# Side-chain swaps in an antibody Fv against a bacterial nucleotidyl transferase domain

The site on this target, a bacterial polymerase nucleotidyl transferase domain-containing protein, posed a problem of mixed chemistry. Aromatic and aliphatic side chains lay exposed on a helix among polar neighbours, beside loops carrying aspartates, serines and prolines. A binder had to cover the nonpolar surface while compensating any polar groups that it removed from water.

Target sequence: MVELKEIESLSKRIVKEFNPERIILFGSYAYGEPGPDSDVDLLVILRFEGRNFWKSLEILNRVNPSFPLELLARRPEDTSRRYSEGDPLIREALDRGKVLYERNG

Starting antibody Fv: VH: QVQLVQSGAEVKKPGSSVKVSCKASGGNFRKHQTHWVRQAPGQGLEWMGGIFLTKDTIDYNQRFKGRVTITADESTSTAYMELSSLRSEDTAVYYCARGIEFLAHYRFFAYWGQGTLVTVSS VL: DIVMTQTPLSLSVTPGQPASISCRSSQSLLNSEGGEYLHWYLQKPGQSPQLLIYFVEFLASGVPDRFSGSGSGTDFTLKISRVEAEDVGVYYCMQSLQLPPTFGQGTKLEIK

Here is the predicted structure of the unmutated complex.
């Protein structure tokens, strides 16, 4: 299993490289029962142009994590819209996730 | 760093079977998918199948019509590919392969074994 | 199955000159999240294939930045800005959007 301090260390690297608005840990590591096969799930909210998938890969490639994870890059306005529309993943992450980083600005 | 070491070359008669092993070191054996790709002499690459231990699934290329059996032994970090009812057209180099550590869920191959030549001759 | 078609099938390049290899898929390689599942490999003479590029444009570890990938939908390109002797081999594209993953027929790069 991945230790929380490894996840927090990764979060700090993402903040340094990409200056996001928020990083949220969700899924089993945040509010479930993580097992040996559980992946770490991160929602990274930041401003960017282009496709979400490309930004997610760019972040992963730059920070090069030592463990498998699902990283979702999303724009703030898209996140707010999907939340209000009832997107199950976004609702769960924002309502029950653990905020690893939030910019106070 | 991930290393994949395969069993040695084999010479087989038509109608027999061959079982190629692929021992992994480095990374998390259970979380990585292990895939098998073959290459006939002077030809391109052909995906044969892959095993996904975390999902308890094995996917096969239907071109082999059940002649391929893929298994794994977690205790030895070894995957196996068995090809039955061998024909002369099955003469090829057989590779095992895996993806990037943090993208282990996707089917692309960053690490390859050294290849195992299987020769099927009458 | 998704068919992958490469052009040219053979390419002879003077060292230091650029090279470009095209890969076309019979169907779009775009998934619902906006990713494009196209990858590039190099097989040097007598060696196993090695990953060069994944998801169209991301360089694999240790691959020099004179390699680049581009494209979208069904049309993709691998470029080498300055060919070196160590670049000799056969280049393959591969799609991984649908089972089975399928490879192009290969492009052999040689040095003049």
């Amino acid at each position: 299993m991945v230790e929380l301090k490894e996840i927090e260390s990764l979060s700090k690297r993402i903040v340094k490289e990409f200056n996001p608005e928020r990083i949220i840990l969700f899924g089993s590591y945040a509010y479930g029962e993580p097992g040996p096969d559980s992946d770490v799930d991160l929602l990274v909210i930041l401003r960017f142009e282009g496709r979400n998938f490309w930004k997610s890969l760019e972040i992963l490639n730059r920070v090069n994590p030592s463990f498998p994870l699902e990283l979702l890059a999303r724009r703030p306005e898209d996140t707010s819209r999907r939340y209000s529309e009832g997107d199950p993943l976004i609702r769960e992450a924002l309502d029950r996730g653990k905020v690893l980083y939030e910019r106070n600005g | 760093q991930v290393q994949l070491v395969q069993s040695g070359a084999e010479v087989k008669k038509p109608g027999s079977s061959v079982k190629v092993s692929c021992k992994a070191s480095g990374g998390n054996f259970r979380k990585h998918q292990t895939h098998w790709v073959r290459q006939a002499p002077g030809q391109g690459l052909e995906w044969m199948g892959g095993i996904f231990l975390t999902k308890d699934t094995i996917d096969y290329n239907q071109r082999f019509k059940g002649r391929v059996t893929i298994t794994a032994d977690e205790s030895t970090s070894t995957a196996y590919m068995e090809l039955s009812s061998l024909r002369s057209e099955d003469t090829a180099v057989y590779y095992c392969a895996r993806g990037i550590e943090f993208l282990a869920h996707y089917r692309f191959f960053a690490y390859w074994g050294q290849g195992t030549l299987v020769t099927v001759s009458s | 199955d998704i068919v992958m078609t490469q052009t040219p099938l053979s390419l002879s390049v003077t060292p230091g000159q650029p090279a470009s290899i095209s890969c076309r898929s019979s169907q779009s390689l775009l998934n619902s999240e906006g990713g494009e599942y196209l990858h590039w490999y190099l097989q040097k003479p007598g060696q196993s294939p090695q990953l060069l590029i994944y998801f169209v444009e991301f360089l694999a570890s240790g691959v020099p930045d004179r390699f680049s990938g581009s494209g979208s939908g069904t049309d993709f390109t691998l470029k080498i800005s300055r060919v070196e002797a160590e670049d000799v081999g056969v280049y393959y594209c591969m799609q991984s959007l649908q089972l089975p993953p399928t490879f192009g027929q290969g492009t052999k790069l040689e040095i003049k």

All structures and binding outcomes were estimated by computation, and none was measured. Residues are numbered sequentially along each chain, not by an antibody scheme. Binder residues carry the label VH or VL, and unlabelled residues belong to the target. Each mutant was built on the running best and compared with it.

## 1. VL Y37M

VL Tyr37, in CDR-L1, only grazed Phe53 on the target helix. The predictions made Y37M essentially a non-event for binding, and the starting design remained the running best. The methionine did settle against Phe53, but this added nonpolar contact may only have made up for the loss of the tyrosine ring.

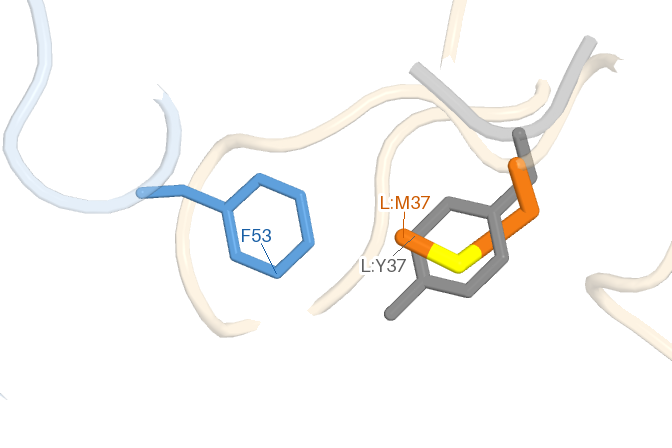
VL Y37M beside Phe53, with the old side chain in gray, the new one in orange and the target in blue. In every panel, a dashed line is a polar contact in that particular model; some don't hold up in repeat predictions, and the text doesn't count them.

## 2. VH K31Q

VH Lys31, in CDR-H1, lay against Asp37, hydrogen-bonded to the Ser38 backbone and formed a salt bridge with Asp39. K31Q was expected to improve binding greatly, and this mutant became the running best.

The glutamine bonded to the Pro36 backbone and rested on Pro68. Elsewhere, VH Ala104 reached Pro68 and the backbone of VL Leu59 bonded to Asn61. The benefit may have come from this broader seating of the Fv, which apparently outweighed the lost salt bridge.

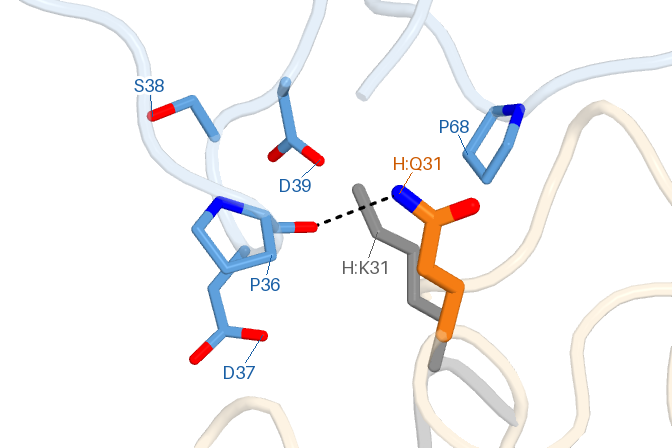
VH K31Q with target residues Pro36 to Asp39 and Pro68.

## 3. VH R30H

VH Arg30, also in CDR-H1, lay along Asp37 and formed a salt bridge with it. As modelled, R30H rendered the binder far less potent at binding the target than the running best, and it was dropped. Histidine scarcely reached Asp37, and several other contacts disappeared, including the bond from VH Gln31 to Pro36. A shorter, mostly neutral side chain probably could not replace the charge pair.

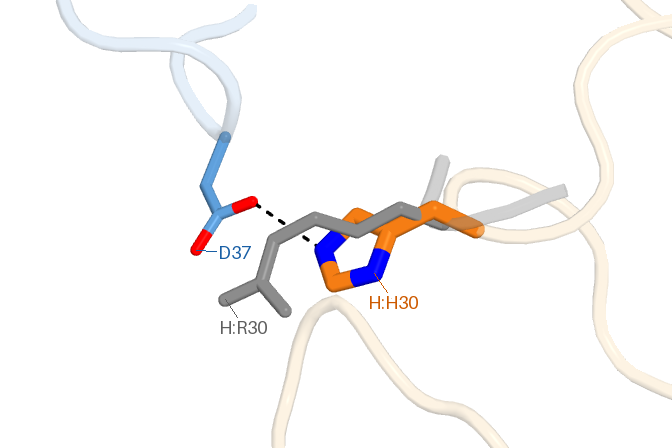
VH R30H with target Asp37.

## 4. VH F102R

VH Phe102, in CDR-H3, sat against Leu60, Asn64 and Pro65, where the target helix ran into a loop. With F102R, the binder was predicted to bind less avidly, so phenylalanine stayed. Arginine hydrogen-bonded to Asn61 and Asn64 and leaned on Asn61 and Pro65, but it left Leu60. The new polar bonds apparently did not repay the loss of nonpolar contact.

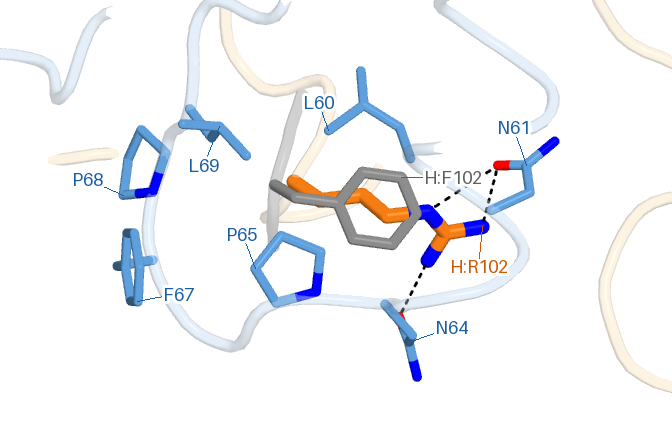
VH F102R among target residues including Leu60, Asn61, Asn64 and Pro65.

## 5. VL F58M

VL Phe58, in CDR-L2, spanned Trp54, Leu57, Glu58 and Asn61 on the helix. For F58M, computed binding to the target was much lower, and the swap was discarded. Methionine held only Trp54 and Leu57. Salt bridges appeared from VH Lys55 to Asp39 and from VL Glu33 to Arg74, while contacts with Pro36 and Pro68 were lost. Hydrophobic character alone seemed insufficient here, perhaps because a flexible chain covers a helix face less fully than a flat ring.

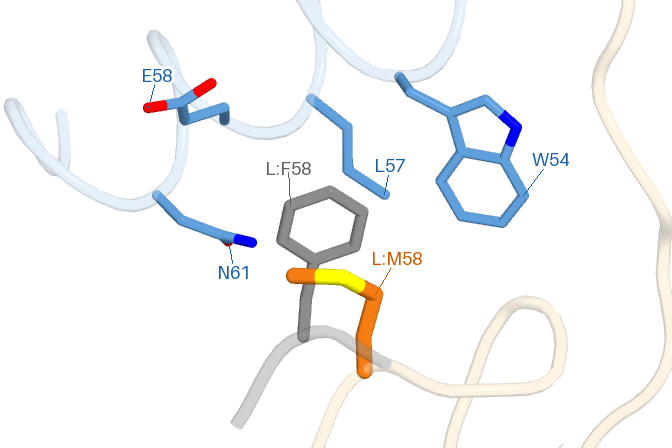
VL F58M with target Trp54, Leu57, Glu58 and Asn61.

## 6. VH T54S

VH Thr54, in CDR-H2, rested against Asp37. T54S was expected to strengthen the complex with the target, and it joined K31Q in the running best. Serine kept the Asp37 contact, and VH Glu101 newly touched Ser66. Removing a methyl group while keeping the hydroxyl may have eased the fit beside the aspartate, although the local contacts did not show a cause.

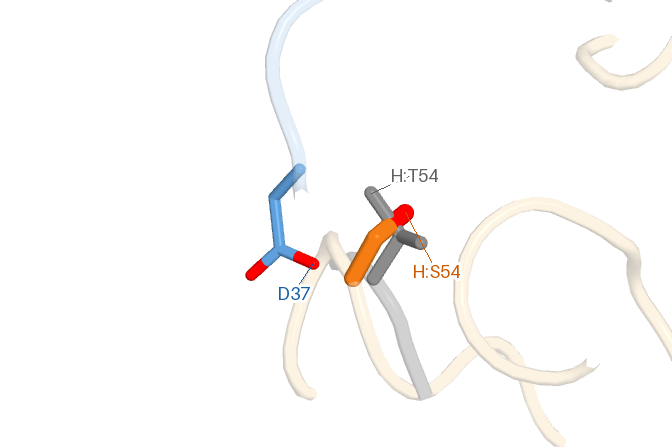
VH T54S with target Asp37.

## 7. VL F58N

In the new running best, VL Phe58 still covered Trp54, Leu57, Glu58 and Asn61. F58N was predicted to be a large loss for binding and was not kept. Asparagine merely brushed Leu57 and Asn61, and the neighbouring VL Leu59 lost its backbone bond to Asn61. Like methionine, the small amide covered less of the helix, which suggested that the breadth of the ring mattered.

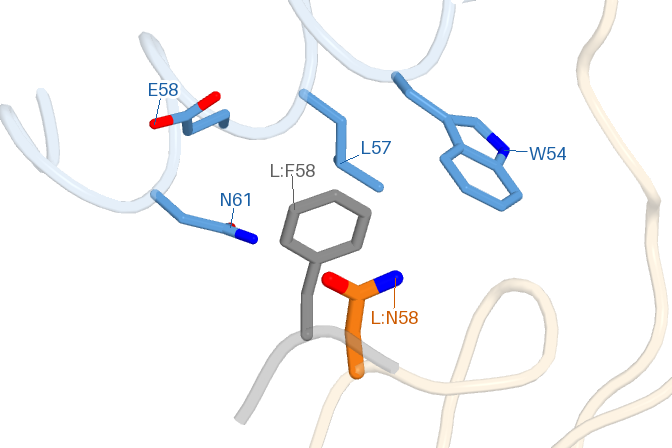
VL F58N with target Trp54, Leu57, Glu58 and Asn61.

## 8. VL Y54R + VL V56L

The framework residue VL Tyr54 hydrogen-bonded to Asn61, and VL Val56, in CDR-L2, touched the target's Trp54. Y54R + V56L was expected to weaken binding sharply, and neither swap was carried forward.

Both new side chains kept those partners. Contacts with Phe53 were gained elsewhere, while VH lost contacts with Ser38, Ser66 and Pro68. The Fv may have shifted toward the helix at the expense of the loops, but the effect could not be assigned to either swap alone.

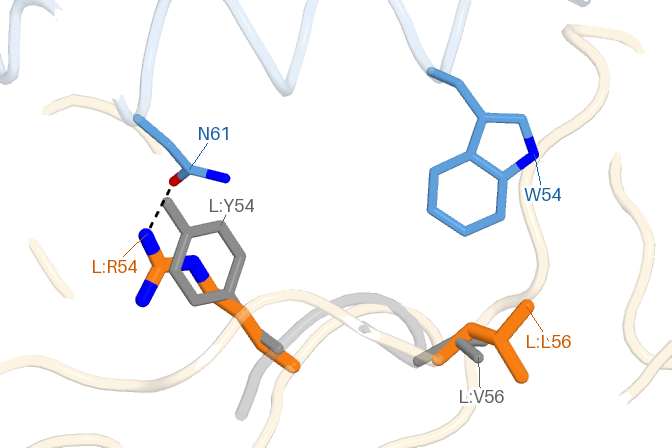
VL Y54R + VL V56L with target Trp54 and Asn61.

## 9. VH R30N

VH Arg30 still formed its salt bridge with Asp37. In the predictions, R30N left the binder much less potent at binding than the running best, and arginine was retained. Asparagine found no stable contact with the target, and the adjacent VH Gln31 lost the bond it had by then formed with the Ser38 backbone. As with histidine, the likely cause was the loss of both reach and charge.

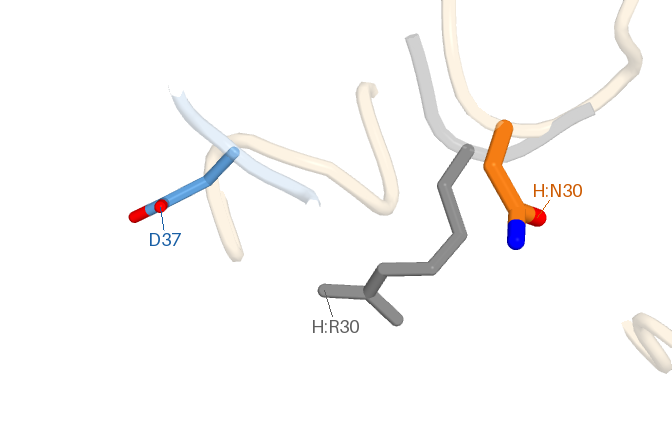
VH R30N with target Asp37.

## 10. VH R30K

This swap replaced the guanidinium of VH Arg30, the partner of Asp37, with an ammonium group. With R30K, the modelled binder bound less avidly, and the running best was unchanged. Lysine preserved the salt bridge, which may explain why the penalty was smaller than for histidine or asparagine. Arginine's remaining advantage possibly lay in its ability to offer a carboxylate two hydrogen bonds at once.

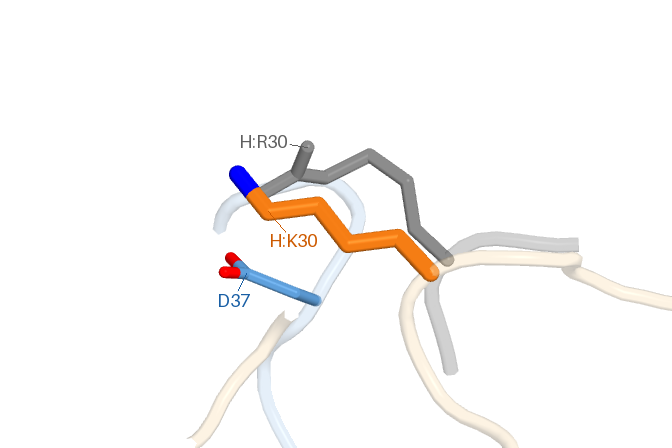
VH R30K with target Asp37.

## 11. VH F102V

The ring of VH Phe102 continued to cover Leu60, Asn64 and Pro65. For F102V, predicted binding was far lower, and the mutant was set aside. Valine kept Asn64 and Pro65 but lost Leu60, and VH contacts with Ser38, Ser66 and Pro68 gave way to new contacts elsewhere. Valine was probably too short to fill the site, and it lacked the hydrogen bonds that may have partly compensated in F102R.

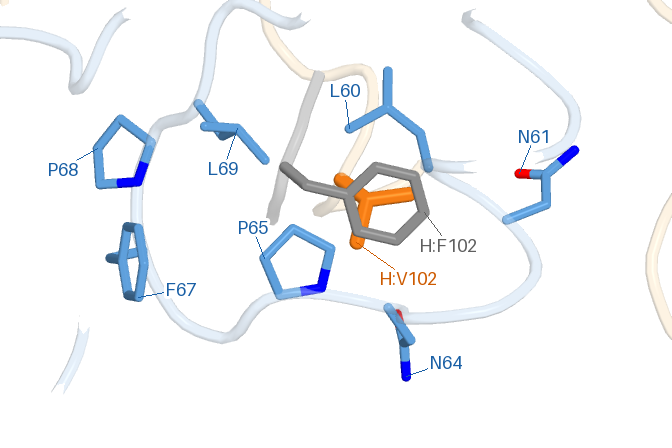
VH F102V among target residues including Leu60, Asn64 and Pro65.

## 12. VH K55R + VL G34E

VH Lys55, in CDR-H2, formed a salt bridge with Asp39, and VL Gly34, in CDR-L1, bonded to Arg51 through its backbone. K55R + G34E was expected to weaken the complex severely, and both swaps were dropped.

The Fv adopted a different pose. VH Arg55 paired with Asp41 and touched Leu89, while VL Glu34 kept the Arg51 bond and added hydrogen bonds to Asn52 and the Phe53 backbone. These contacts apparently belonged to a poorer overall arrangement, and which swap caused the move was unresolved.

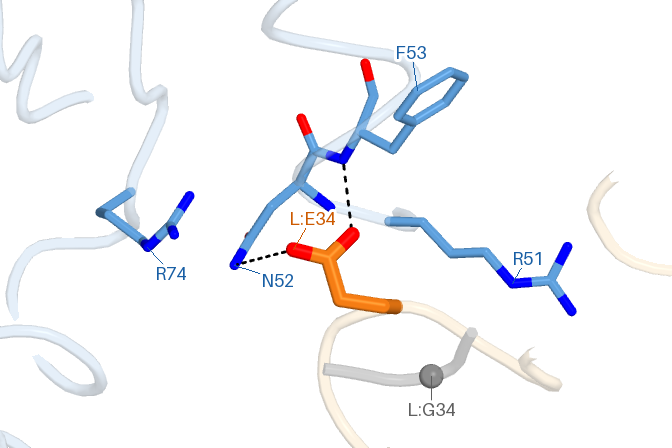
VL G34E with target Arg51, Asn52, Phe53 and Arg74, the old binder being superimposed on the new pose.

## 13. VH Q31K + VL L59R

VH Gln31 bonded to the Ser38 backbone and touched Pro68, while VL Leu59, in CDR-L2, bonded to Asn61 through its backbone. Q31K + L59R was computed to be roughly neutral for binding and was not adopted.

The restored lysine kept both contacts, engaged Asp37 and regained the Asp39 salt bridge, although VH His105 no longer pressed against Asp39. VL Arg59 made the same backbone bond as leucine. Either both swaps mattered little in this background, or their effects cancelled.

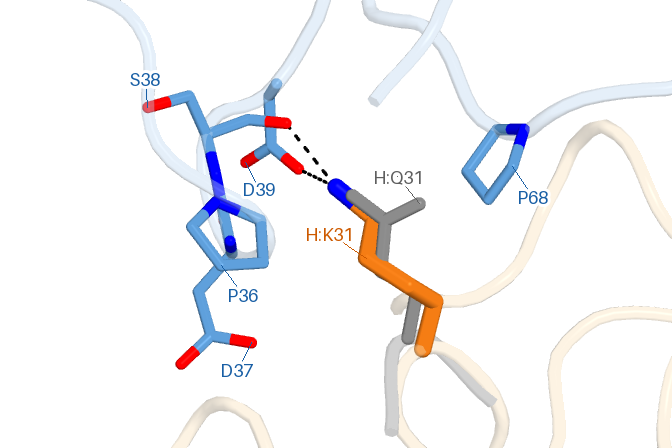
VH Q31K with target residues Pro36 to Asp39 and Pro68.

## 14. VH Q31K + VL E57F

VH Gln31, in contact with Ser38 and Pro68, was again exchanged, this time along with VL Glu57, a CDR-L2 residue with no consistent target contact. Q31K + E57F was expected to improve binding, and both swaps entered the running best.

VH Lys31 engaged Asp37, Ser38, Asp39 and Pro68. VL Phe57 lay against Trp54, which VL Glu36 and VL Phe55 ceased to cover. Because Q31K had brought no net gain in the preceding mutant, the new aromatic contact was a plausible source of the benefit, but E57F was never tested alone.

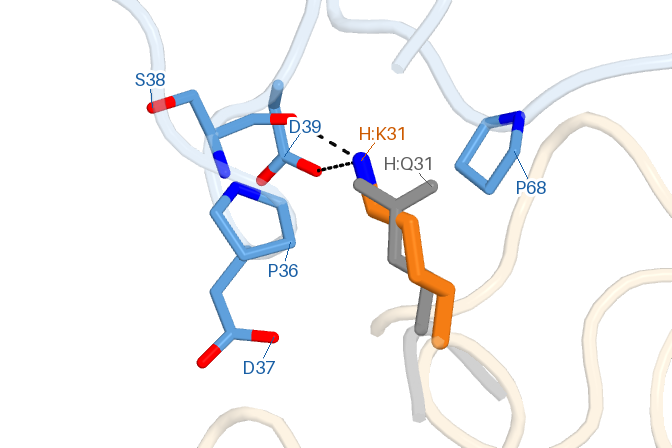
VH Q31K beside target Pro36, Asp37, Ser38, Asp39 and Pro68.

## 15. VL V56F

VL Val56 now made only glancing contact with Trp54. V56F was predicted to render the binder far less potent at binding than the running best, so valine stayed. Phenylalanine made fuller contact with Trp54, and the contacts therefore did not explain the result. Crowding within an already aromatic loop was one possibility, consistent with the poor showing of the mutant containing V56L.

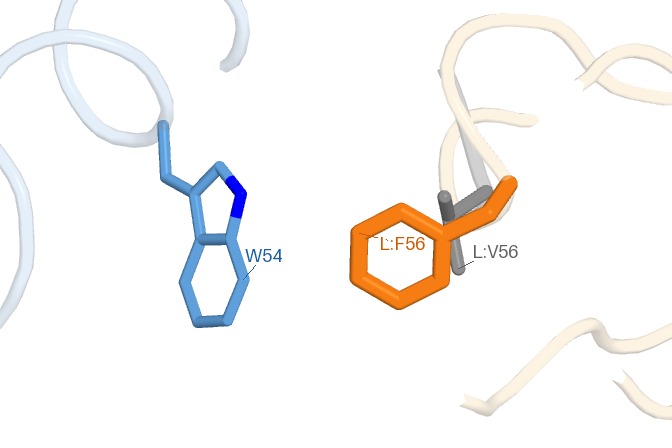
VL V56F with target Trp54.

## 16. VH F102Y

This swap added a hydroxyl to VH Phe102, whose ring met Leu60, Asn64 and Pro65. With F102Y, the binder was expected to bind much less avidly, and the swap was rejected. Tyrosine kept the same partners. Elsewhere, VL Phe55 regained Trp54 and VL Leu59 lost its bond to Asn61. The hydroxyl may have been costly to bury or to accommodate, although the local contacts gave no direct evidence of this.

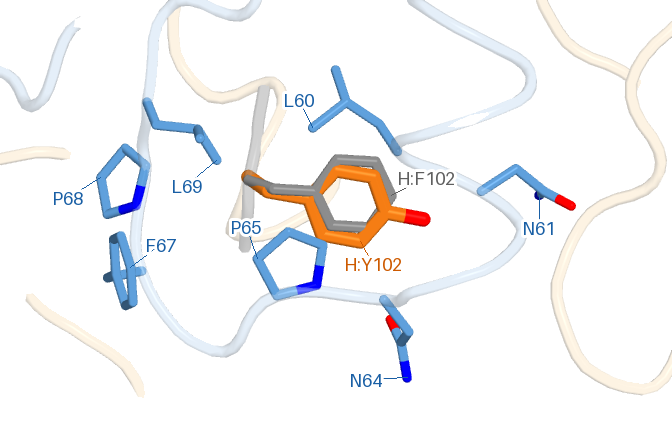
VH F102Y among target residues including Leu60, Asn64 and Pro65.

## The overall best design

Mutant 14 ranked highest, with a confidently modelled interface and predicted binding far better than that of the start. Because VH position 31 had returned to lysine, it differed from the start only by VH T54S + VL E57F.

Final sequence: VH: QVQLVQSGAEVKKPGSSVKVSCKASGGNFRKHQTHWVRQAPGQGLEWMGGIFLSKDTIDYNQRFKGRVTITADESTSTAYMELSSLRSEDTAVYYCARGIEFLAHYRFFAYWGQGTLVTVSS VL: DIVMTQTPLSLSVTPGQPASISCRSSQSLLNSEGGEYLHWYLQKPGQSPQLLIYFVFFLASGVPDRFSGSGSGTDFTLKISRVEAEDVGVYYCMQSLQLPPTFGQGTKLEIK

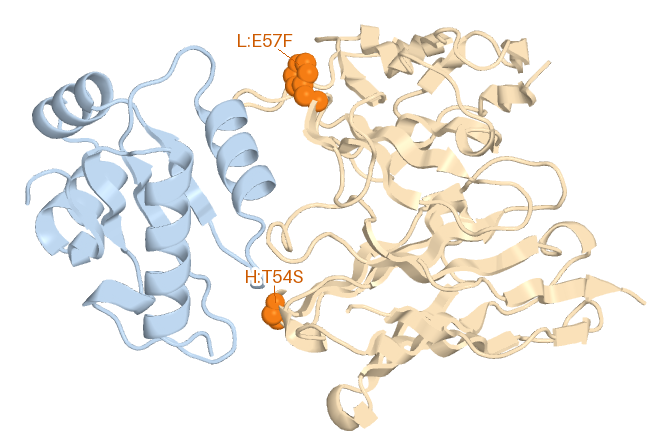
The final complex, with the target in pale blue, the binder in pale orange and the side chains that differ from the start as orange spheres.

## What the target wanted from a binder

At the acidic loop, the predictions favored a long, positive side chain opposite Asp37. Arginine was best at VH 30, lysine was poorer, and histidine and asparagine were much poorer. Serine was preferred to threonine at VH 54. VH Lys31, VH Lys55 and VH His105 engaged Asp39, although VH 31 did not require a charge: glutamine was far better there in the starting background.

Along the helix and the following loop, the predictions favored phenylalanine at VL 58, spanning Trp54 to Asn61, and at VH 102, bridging Leu60 and Pro65. VL Phe55 and VH Leu103 extended this nonpolar cover, and phenylalanine at VL 57 probably helped by meeting Trp54. Polar contacts with Arg51 and Asn61 bordered the patch.

The predictions argued against flexible or small polar replacements at VL 58, against a shorter, charged or hydroxylated side chain at VH 102, and against added bulk at VL 56. Preserving a contact or adding a new one did not by itself ensure better predicted binding.